# Fitting a nanobody to a helical face of an HPt domain

Let's begin with a phenylalanine. It sits on a helix of our target, an HPt domain-containing protein from Eubacteriales, and offers an aromatic surface in a site otherwise rich in charged side chains, most of them acidic.

Here is the target: MTVEQVYKNMDSDYASVKDRLQNDALIEKFLIKFLADESYANIFKNLEAQNLEEAFRAAHTLKGVCQNLGLDRLYKSSYDVTEALRNGKNDVTSEMMEKLESDYDITVSSIRELQ

And here is our starting binder, a nanobody: EVQLVESGGGLVQPGGSLRLSCAASRFIKYPPGFYWVRQAPGKGLEWVSEIKQFSGITKYPDSVKGRFTISRDNAKNTLYLQMNSLRPEDTAVYYCAANFGNDPPLSLEDYDYRGQGTLVTVSS

The predicted pose of the binder on its target:
């Protein structure tokens, strides 16, 4: 599966990422590195532990990584979770977590097709 | 701390069925995935099913797909594994587990929540 096809499967703008990084091999390298990113897991771990500040930081980090890599679908769901946790609040809903979980699964599954 | 306790293991003939249960001491709200994993004598740990916390999506390796079904009952804090068409190679200690990482760990100690296991023996 090509890098372009992977972005299409994630409902994400390949042309924008290609413009910025200009190299499919480089894009692929960063996508594979994303599989080792722990910020997604840290959202759930810190919410379970009731560490809301750390859950916010994890969500904010995931959002930033998604923005840098053009993971547009996961960017939007991580953005919503980040805002729900901003300034010490916990407005996270089950619907937000379901969307985040589904978007993460699609993103990771699509990236794994490059391996 | 959450405690997971498996039950339902035993001796069954090839082609038979078993249903494993995993009772949790309290509801675990946020782990993204719940797993059944197994370890056959002298072998490494193998995941055999996953259910996602929020979407409920299930995943299986090819070795058990179509024969095993993971499910959960959140009101009872219980995870299930229905095992049909059992084969001698399904003989193993079965564990229920959860973790916050994306992939199932290769070692039981790396799961954030795990039980003590229940033995399933498939033999004539």
């Amino acid at each position: 599966m090509t890098v372009e096809q992977v972005y299409k499967n994630m409902d994400s703008d390949y042309a924008s990422v290609k413009d910025r990084l200009q190299n499919d091999a480089l894009i692929e390298k960063f996508l594979i590195k994303f599989l080792a990113d722990e910020s997604y897991a840290n959202i759930f771990k810190n919410l379970e532990a009731q560490n809301l500040e750390e859950a916010f930081r994890a969500a904010h980090t995931l959002k930033g990584v998604c923005q840098n890599l053009g993971l547009d679908r996961l960017y939007k769901s991580s953005y919503d979770v980040t805002e729900a946790l901003r300034n010490g609040k916990n407005d996270v809903t089950s619907e937000m977590m379901e969307k985040l979980e589904s978007d993460y699964d699609i993103t990771v599954s699509s990236i794994r097709e490059l391996q | 701390e959450v405690q997971l306790v498996e039950s339902g293991g035993g001796l069954v003939q090839p082609g038979g069925s078993l249903r494993l249960s995993c009772a949790a001491s309290r509801f675990i709200k946020y782990p993204p995935g719940f797993y059944w994993v197994r370890q056959a004598p002298g072998k490494g740990l193998e995941w055999v099913s996953e259910i996602k916390q929020f979407s409920g999506i299930t995943k299986y390796p090819d070795s058990v797909k179509g024969r095993f079904t993971i499910s959960r009952d959140n009101a009872k804090n219980t995870l299930y594994l229905q095992m049909n068409s059992l084969r001698p190679e399904d003989t193993a200690v079965y564990y229920c587990a959860a973790n916050f990482g994306n992939d199932p760990p290769l070692s039981l100690e790396d799961y954030d929540y795990r039980g003590q296991g229940t033995l399933v023996t498939v033999s004539s």

Numbering runs sequentially along each chain, not by an antibody scheme. Every structure and outcome you will meet is a model's prediction, and none comes from an experiment.

That phenylalanine is the target's Phe44, and all three binder loops reach it: CDR1 with Tyr30 and Pro32, CDR2 with Phe54, and CDR3 with Phe100. Around them, the binder's Arg26, Lys59 and Asp103 form salt bridges with the target's Glu48, Asp105 and Arg112, respectively. Each variant is built on the best design so far, which I'll call the working design.

## 1. Y30K

In CDR1, Tyr30 lies against the target's Phe44, Leu47 and Glu48, with a backbone hydrogen bond to Glu48. Here it becomes lysine. Computed against the working design, Y30K is strongly negative for binding.

The model cannot place this variant reliably, so we have no new contacts to read. Presumably a flexible, charged chain is a poor substitute for a ring beside Phe44 and Leu47, even with an acid nearby. Tyr30 stays.

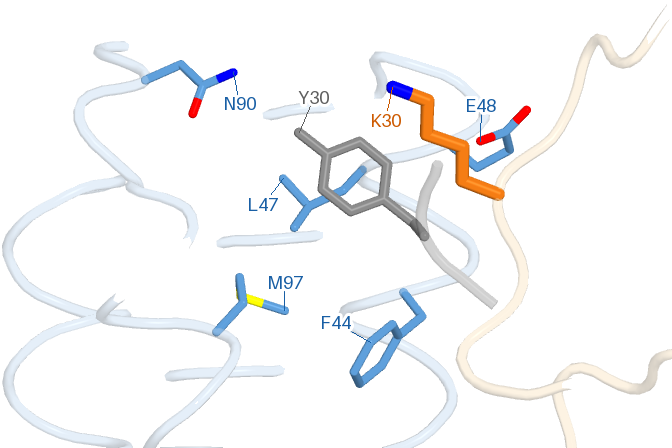
Y30K near the target's Phe44, Leu47 and Glu48, with the old side chain in gray, the new one in orange and target residues in blue. The close-ups each come from a single predicted structure, whose polar contacts are dashed; the text counts only contacts that most of the models share.

## 2. F54H and D103L

Phe54 rests on the target's Phe44, Met97, Glu98 and Glu101, while the binder's Asp103 pairs with the target's Arg112. They become histidine and leucine. What this variant does to predicted binding is reduce it sharply.

No trustworthy complex emerges. We have made a ring more polar and removed a charge at once, so we cannot apportion the blame. Neither replacement is kept.

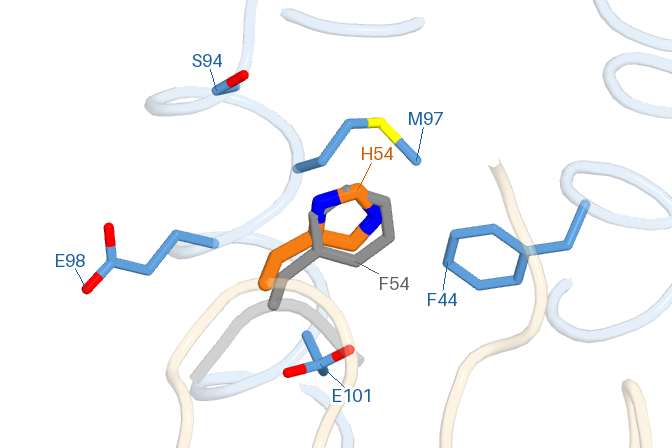
F54H beside the target's Phe44, Met97, Glu98 and Glu101.

## 3. F54S

Now Phe54 changes alone, to serine, putting a small hydroxyl group where the ring spans the target's Phe44 and Met97. The predicted effect is highly unfavorable for binding.

The variant's position on the target is uncertain. Serine can still supply a backbone for the hydrogen bond to the target's Glu101, so the likelier problem is the missing nonpolar bulk. We keep Phe54.

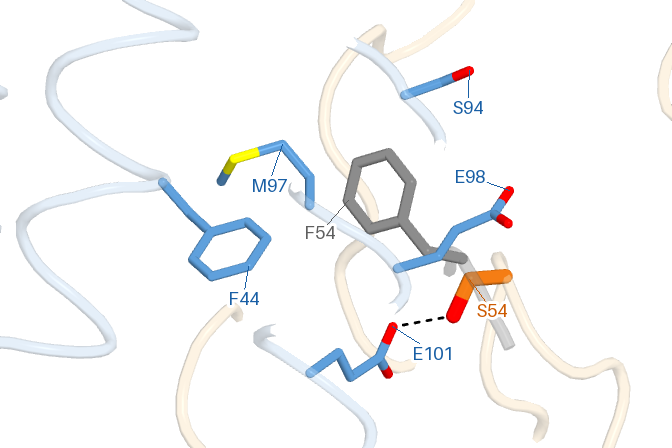
F54S with the target's Phe44, Ser94, Met97, Glu98 and Glu101.

## 4. S55T and D103E

Ser55 in CDR2 hydrogen-bonds to the target's Glu101 through backbone and side chain, and Asp103 in CDR3 has its salt bridge to Arg112. Each grows by one carbon. Modeling suggests that, with S55T and D103E, the binder gains affinity.

Thr55 keeps the hydrogen bonds and also nestles against the target's Glu98, Glu101 and Ser102. Glu103 keeps the bridge and adds packing along Arg112. Elsewhere, the binder's Tyr30 reaches the target's Met97, while its Lys59 loses the bridge to Asp105. Closer packing around existing polar contacts may explain the gain, though either replacement could be responsible. Both enter the working design.

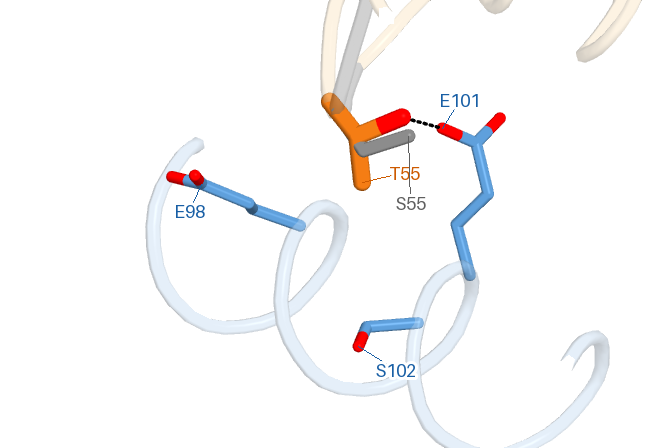
S55T next to the target's Glu98, Glu101 and Ser102.

## 5. E103I

The binder's new Glu103 both touches the target's Arg112 and complements its charge. Suppose it becomes isoleucine. After E103I, the modeled interface is plausibly less stable.

Isoleucine still leans on Arg112, but the salt bridge is gone. That suggests the charge contributes something that contact alone cannot supply, and Glu103 stays.

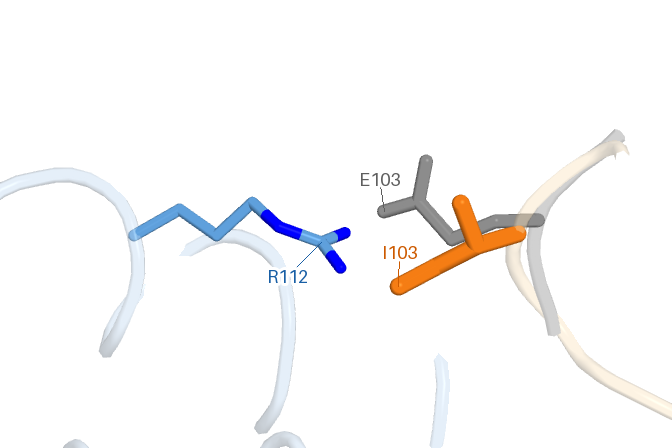
E103I opposite the target's Arg112.

## 6. K52F

In the working design, Lys52 of CDR2 lies along the target's Glu101 and forms a salt bridge with its Asp105. This variant puts phenylalanine there. Relative to the working design, K52F is predicted to bind far worse.

The model settles on no dependable arrangement. A reasonable inference is that this acidic patch suits a slender cation much better than a bulky, uncharged ring. We keep Lys52.

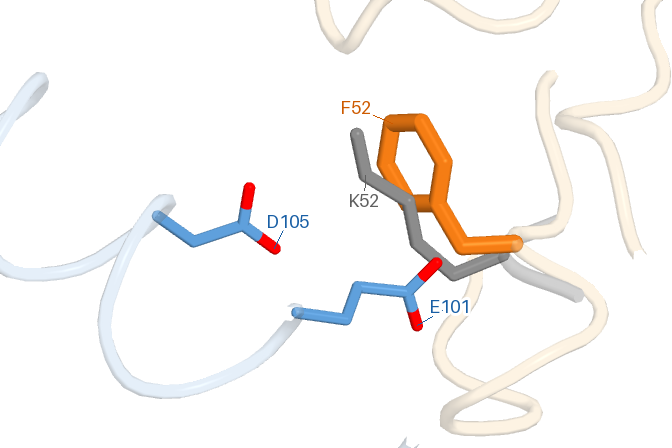
K52F, overlaid on the earlier design's pose, with the target's Glu101 and Asp105.

## 7. F54H

Histidine now replaces Phe54 on its own, where the ring meets the target's Phe44, Met97, Glu98 and Glu101. Set against the working design, F54H computes as strongly negative for binding.

Again there is no reliable complex, and this time position 103 is untouched, so F54H is enough to do the damage here. Being aromatic apparently does not suffice when the ring is smaller and more polar. Phe54 remains.

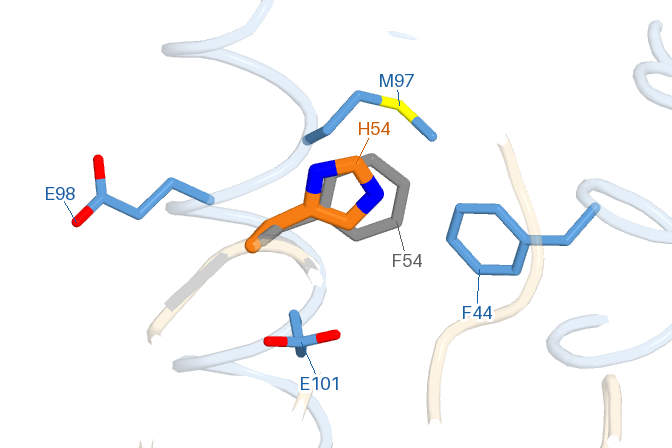
F54H among the target's Phe44, Met97, Glu98 and Glu101.

## 8. F54S

Serine returns at position 54, now in a binder carrying Thr55 and Glu103. The ring it replaces still covers the target's Phe44 and Met97. What F54S does to expected binding is cut it severely.

The binder cannot be positioned with confidence. The replacements at 55 and 103 evidently do not compensate for losing the ring, and the working design stands.

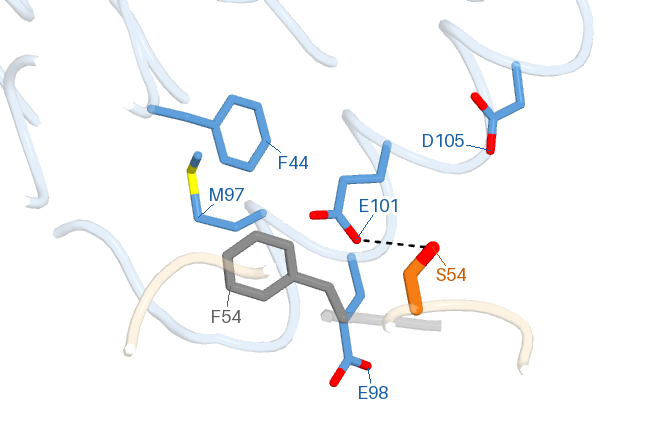
F54S near the target's Phe44, Met97, Glu101 and Asp105.

## 9. I28L

Back in CDR1, Ile28 only grazes the target's Glu48. Leucine has the same atoms, with the branch one carbon farther from the backbone. The computed effect of I28L is favorable for binding.

Leu28 now sits against Glu48. A glutamate has a short nonpolar stem beneath its charge, and moving the branch may let the binder fit along it more closely. We carry Leu28 forward.

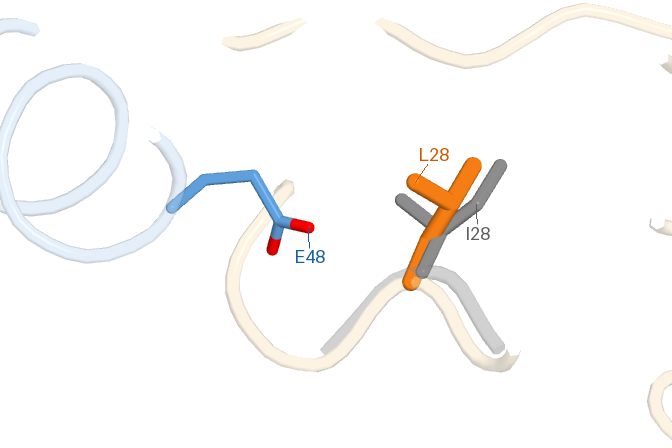
I28L beside the target's Glu48.

## 10. N102G

Asn102 in CDR3 rests against the target's Tyr104, and glycine removes its side chain altogether. Modeling suggests that, with N102G, the binder retains about the same affinity.

Gly102 hardly reaches Tyr104, so the asparagine's contact seems to be worth little. With no clear gain, the working design keeps Asn102.

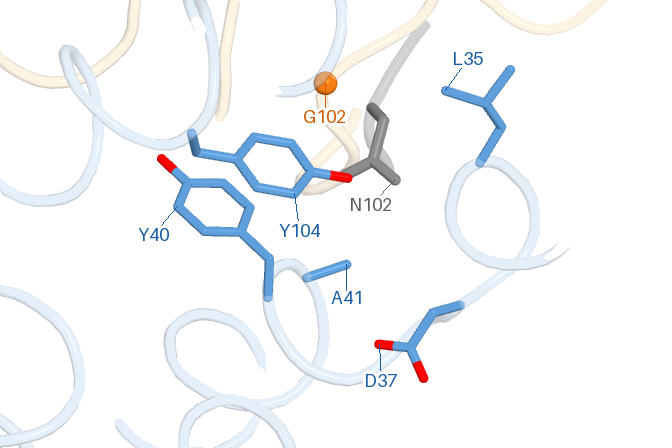
N102G with the target's Tyr40, Ala41 and Tyr104.

## 11. P32H

Pro32 of CDR1 has no consistent contact with the target in the current working design. Here it becomes histidine. The predicted interface after P32H is plausibly less stable.

Yet His32 hydrogen-bonds to the target's Tyr40 and Asp105 and presses against Tyr40 and Glu101. Those contacts do not explain the result. Perhaps proline's restricted backbone holds the loop in a useful shape. Pro32 stays.

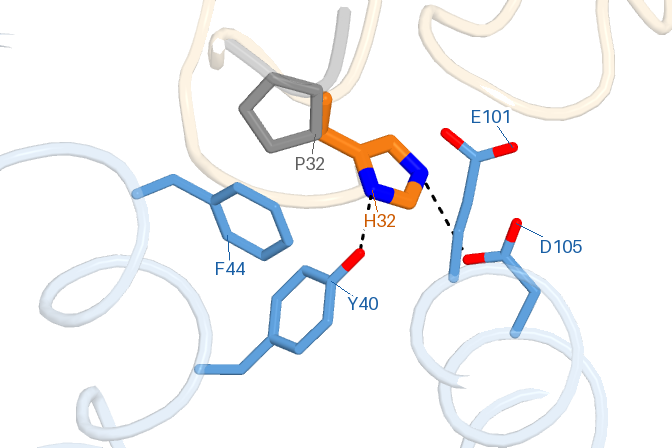
P32H among the target's Tyr40, Phe44, Glu101 and Asp105.

## 12. Y30T

The binder's Tyr30 now touches the target's Met97 as well as Phe44, Leu47 and Glu48. Threonine offers a hydroxyl on a short, branched side chain. Relative to the working design, Y30T is expected to bind much more weakly.

As with lysine, the model finds no convincing placement. Since a long cation and a short neutral residue both fare badly, the common cause is probably loss of the broad ring. We keep Tyr30.

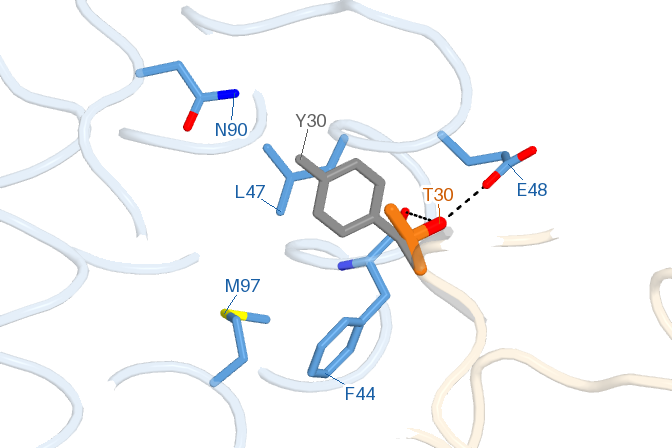
Y30T near the target's Phe44, Leu47, Glu48 and Met97.

## 13. N102V

We return to the binder's Asn102, beside the target's Tyr104, and make it valine. Computed against the working design, N102V is essentially flat for binding.

Val102 touches the target's Tyr40 and Val108 in addition to Tyr104, with no evident benefit. Together with glycine, this points to a tolerant position where the amount of contact matters little. Asn102 remains.

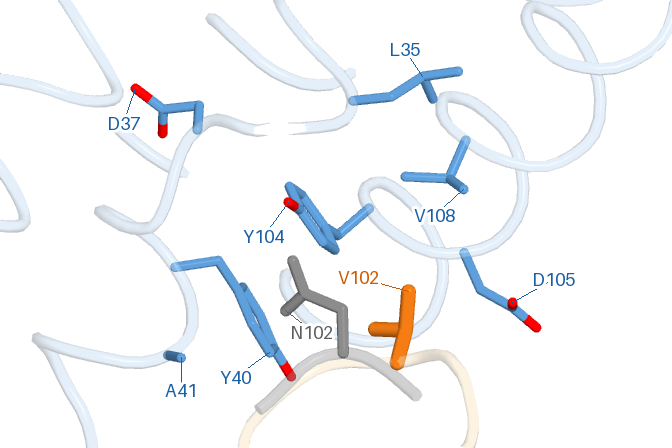
N102V with the target's Tyr40, Tyr104 and Val108.

## 14. L28E and F54L

The binder's Leu28, against the target's Glu48, becomes glutamate, and its Phe54, over the target's Phe44 and Met97, becomes leucine. What the pair does to modeled binding is reduce it greatly.

We get no reliable structure to inspect. Glu28 could repel Glu48, and leucine could underfill the space the ring occupies, but neither replacement is tested alone. Both are dropped.

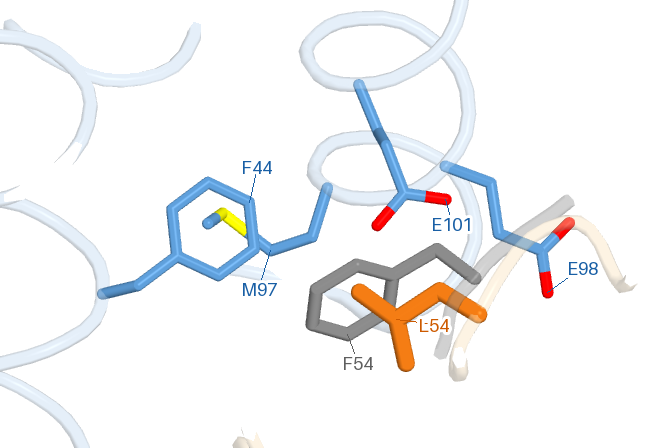
F54L beside the target's Phe44, Met97, Glu98 and Glu101.

## 15. N99T

Asn99 in CDR3 makes no lasting contact with the target, and this variant swaps it for threonine. The predicted effect is about neutral for binding.

Thr99 does not engage the target either, which is probably why so little changes. The working design keeps Asn99.

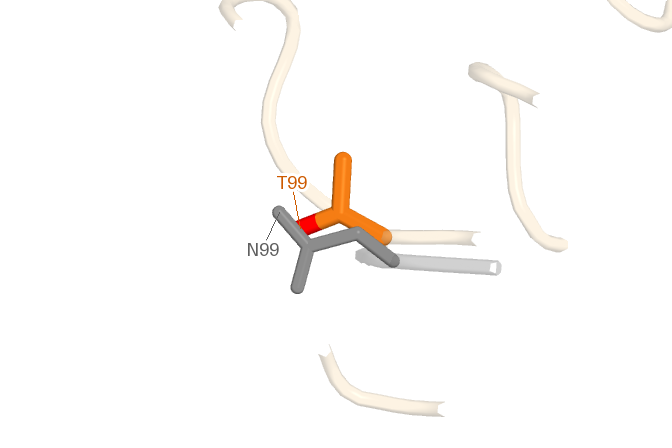
N99T, with no target residue close enough to be drawn.

## 16. P32I and F54I

Isoleucine replaces both Pro32, which has no regular partner on the target, and Phe54, which meets the target's Phe44, Met97, Glu98 and Glu101. Modeling suggests that the binder loses a great deal of affinity.

The complex is too uncertain to yield contacts. Other replacements at each position have already cost predicted binding, so an altered loop, a missing ring or both could be responsible. We keep neither.

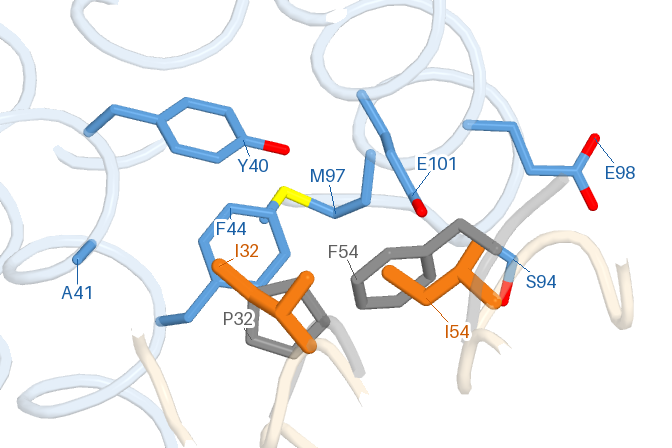
F54I and P32I with the target's Tyr40, Phe44, Met97 and Glu101.

## 17. P31V

The neighboring proline in CDR1, Pro31, also lacks a persistent target contact. It becomes valine. After P31V, the computed interface is plausibly more stable.

Val31 settles against the target's Glu48, joining the binder's Tyr30 and Phe100 there. The added packing may account for the gain, and freeing the backbone from proline's ring could also let the loop adjust. Val31 joins the working design.

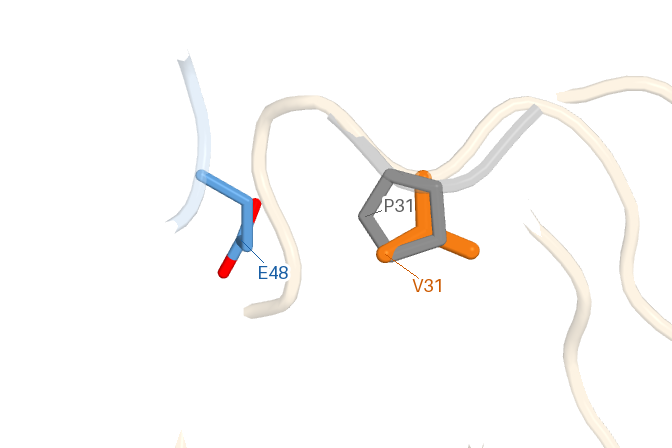
P31V next to the target's Glu48.

## 18. P32A

With Val31 in place, the binder's Pro32 lies against the target's Phe44. Now it becomes alanine. Relative to the working design, the prediction is that P32A probably binds worse.

Ala32 still touches Phe44, but its neighbors' contacts change. The binder's Tyr30 gains contact with the target's Phe44 and Met97 while losing a hydrogen bond to Asn90, and Val31 comes away from Glu48. As with histidine, I infer that proline matters through the shape of the loop. Pro32 stays.

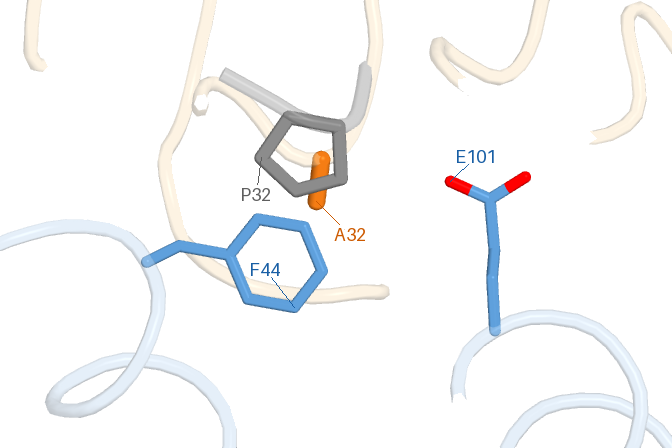
P32A near the target's Phe44 and Glu101.

## What this target wants

The best design overall carries I28L, P31V, S55T and D103E. Its interface is modeled with confidence, and it is predicted to bind far better than the starting nanobody.

Here is its sequence: EVQLVESGGGLVQPGGSLRLSCAASRFLKYVPGFYWVRQAPGKGLEWVSEIKQFTGITKYPDSVKGRFTISRDNAKNTLYLQMNSLRPEDTAVYYCAANFGNEPPLSLEDYDYRGQGTLVTVSS

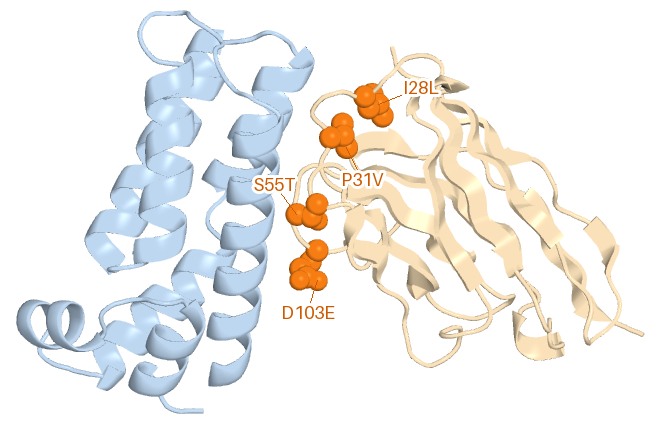
The whole final complex, with the target in pale blue, the binder in pale orange and side chains that differ from the start as orange spheres.

The predictions favor an aromatic core on the binder: Phe54 against the target's Phe44 and Met97, and Tyr30 against its Leu47 and Glu48. The binder's Phe100 also covers Phe44, though no variant tests it.

Around that core, they favor complementary charges, with the binder's Lys52 facing Asp105 and its Glu103 facing Arg112. They also favor modest branched side chains fitted against the target's glutamates: Leu28 and Val31 near Glu48, and Thr55 at Glu101, although threonine is only introduced together with Glu103. Binder position 32 does best as proline, while 99 and 102 tolerate the replacements tried.

So, going by these predictions, avoid trading the rings at 30 and 54 for smaller or more polar side chains, avoid removing the charges at 52 and 103, and keep Pro32 even when a replacement offers more contacts.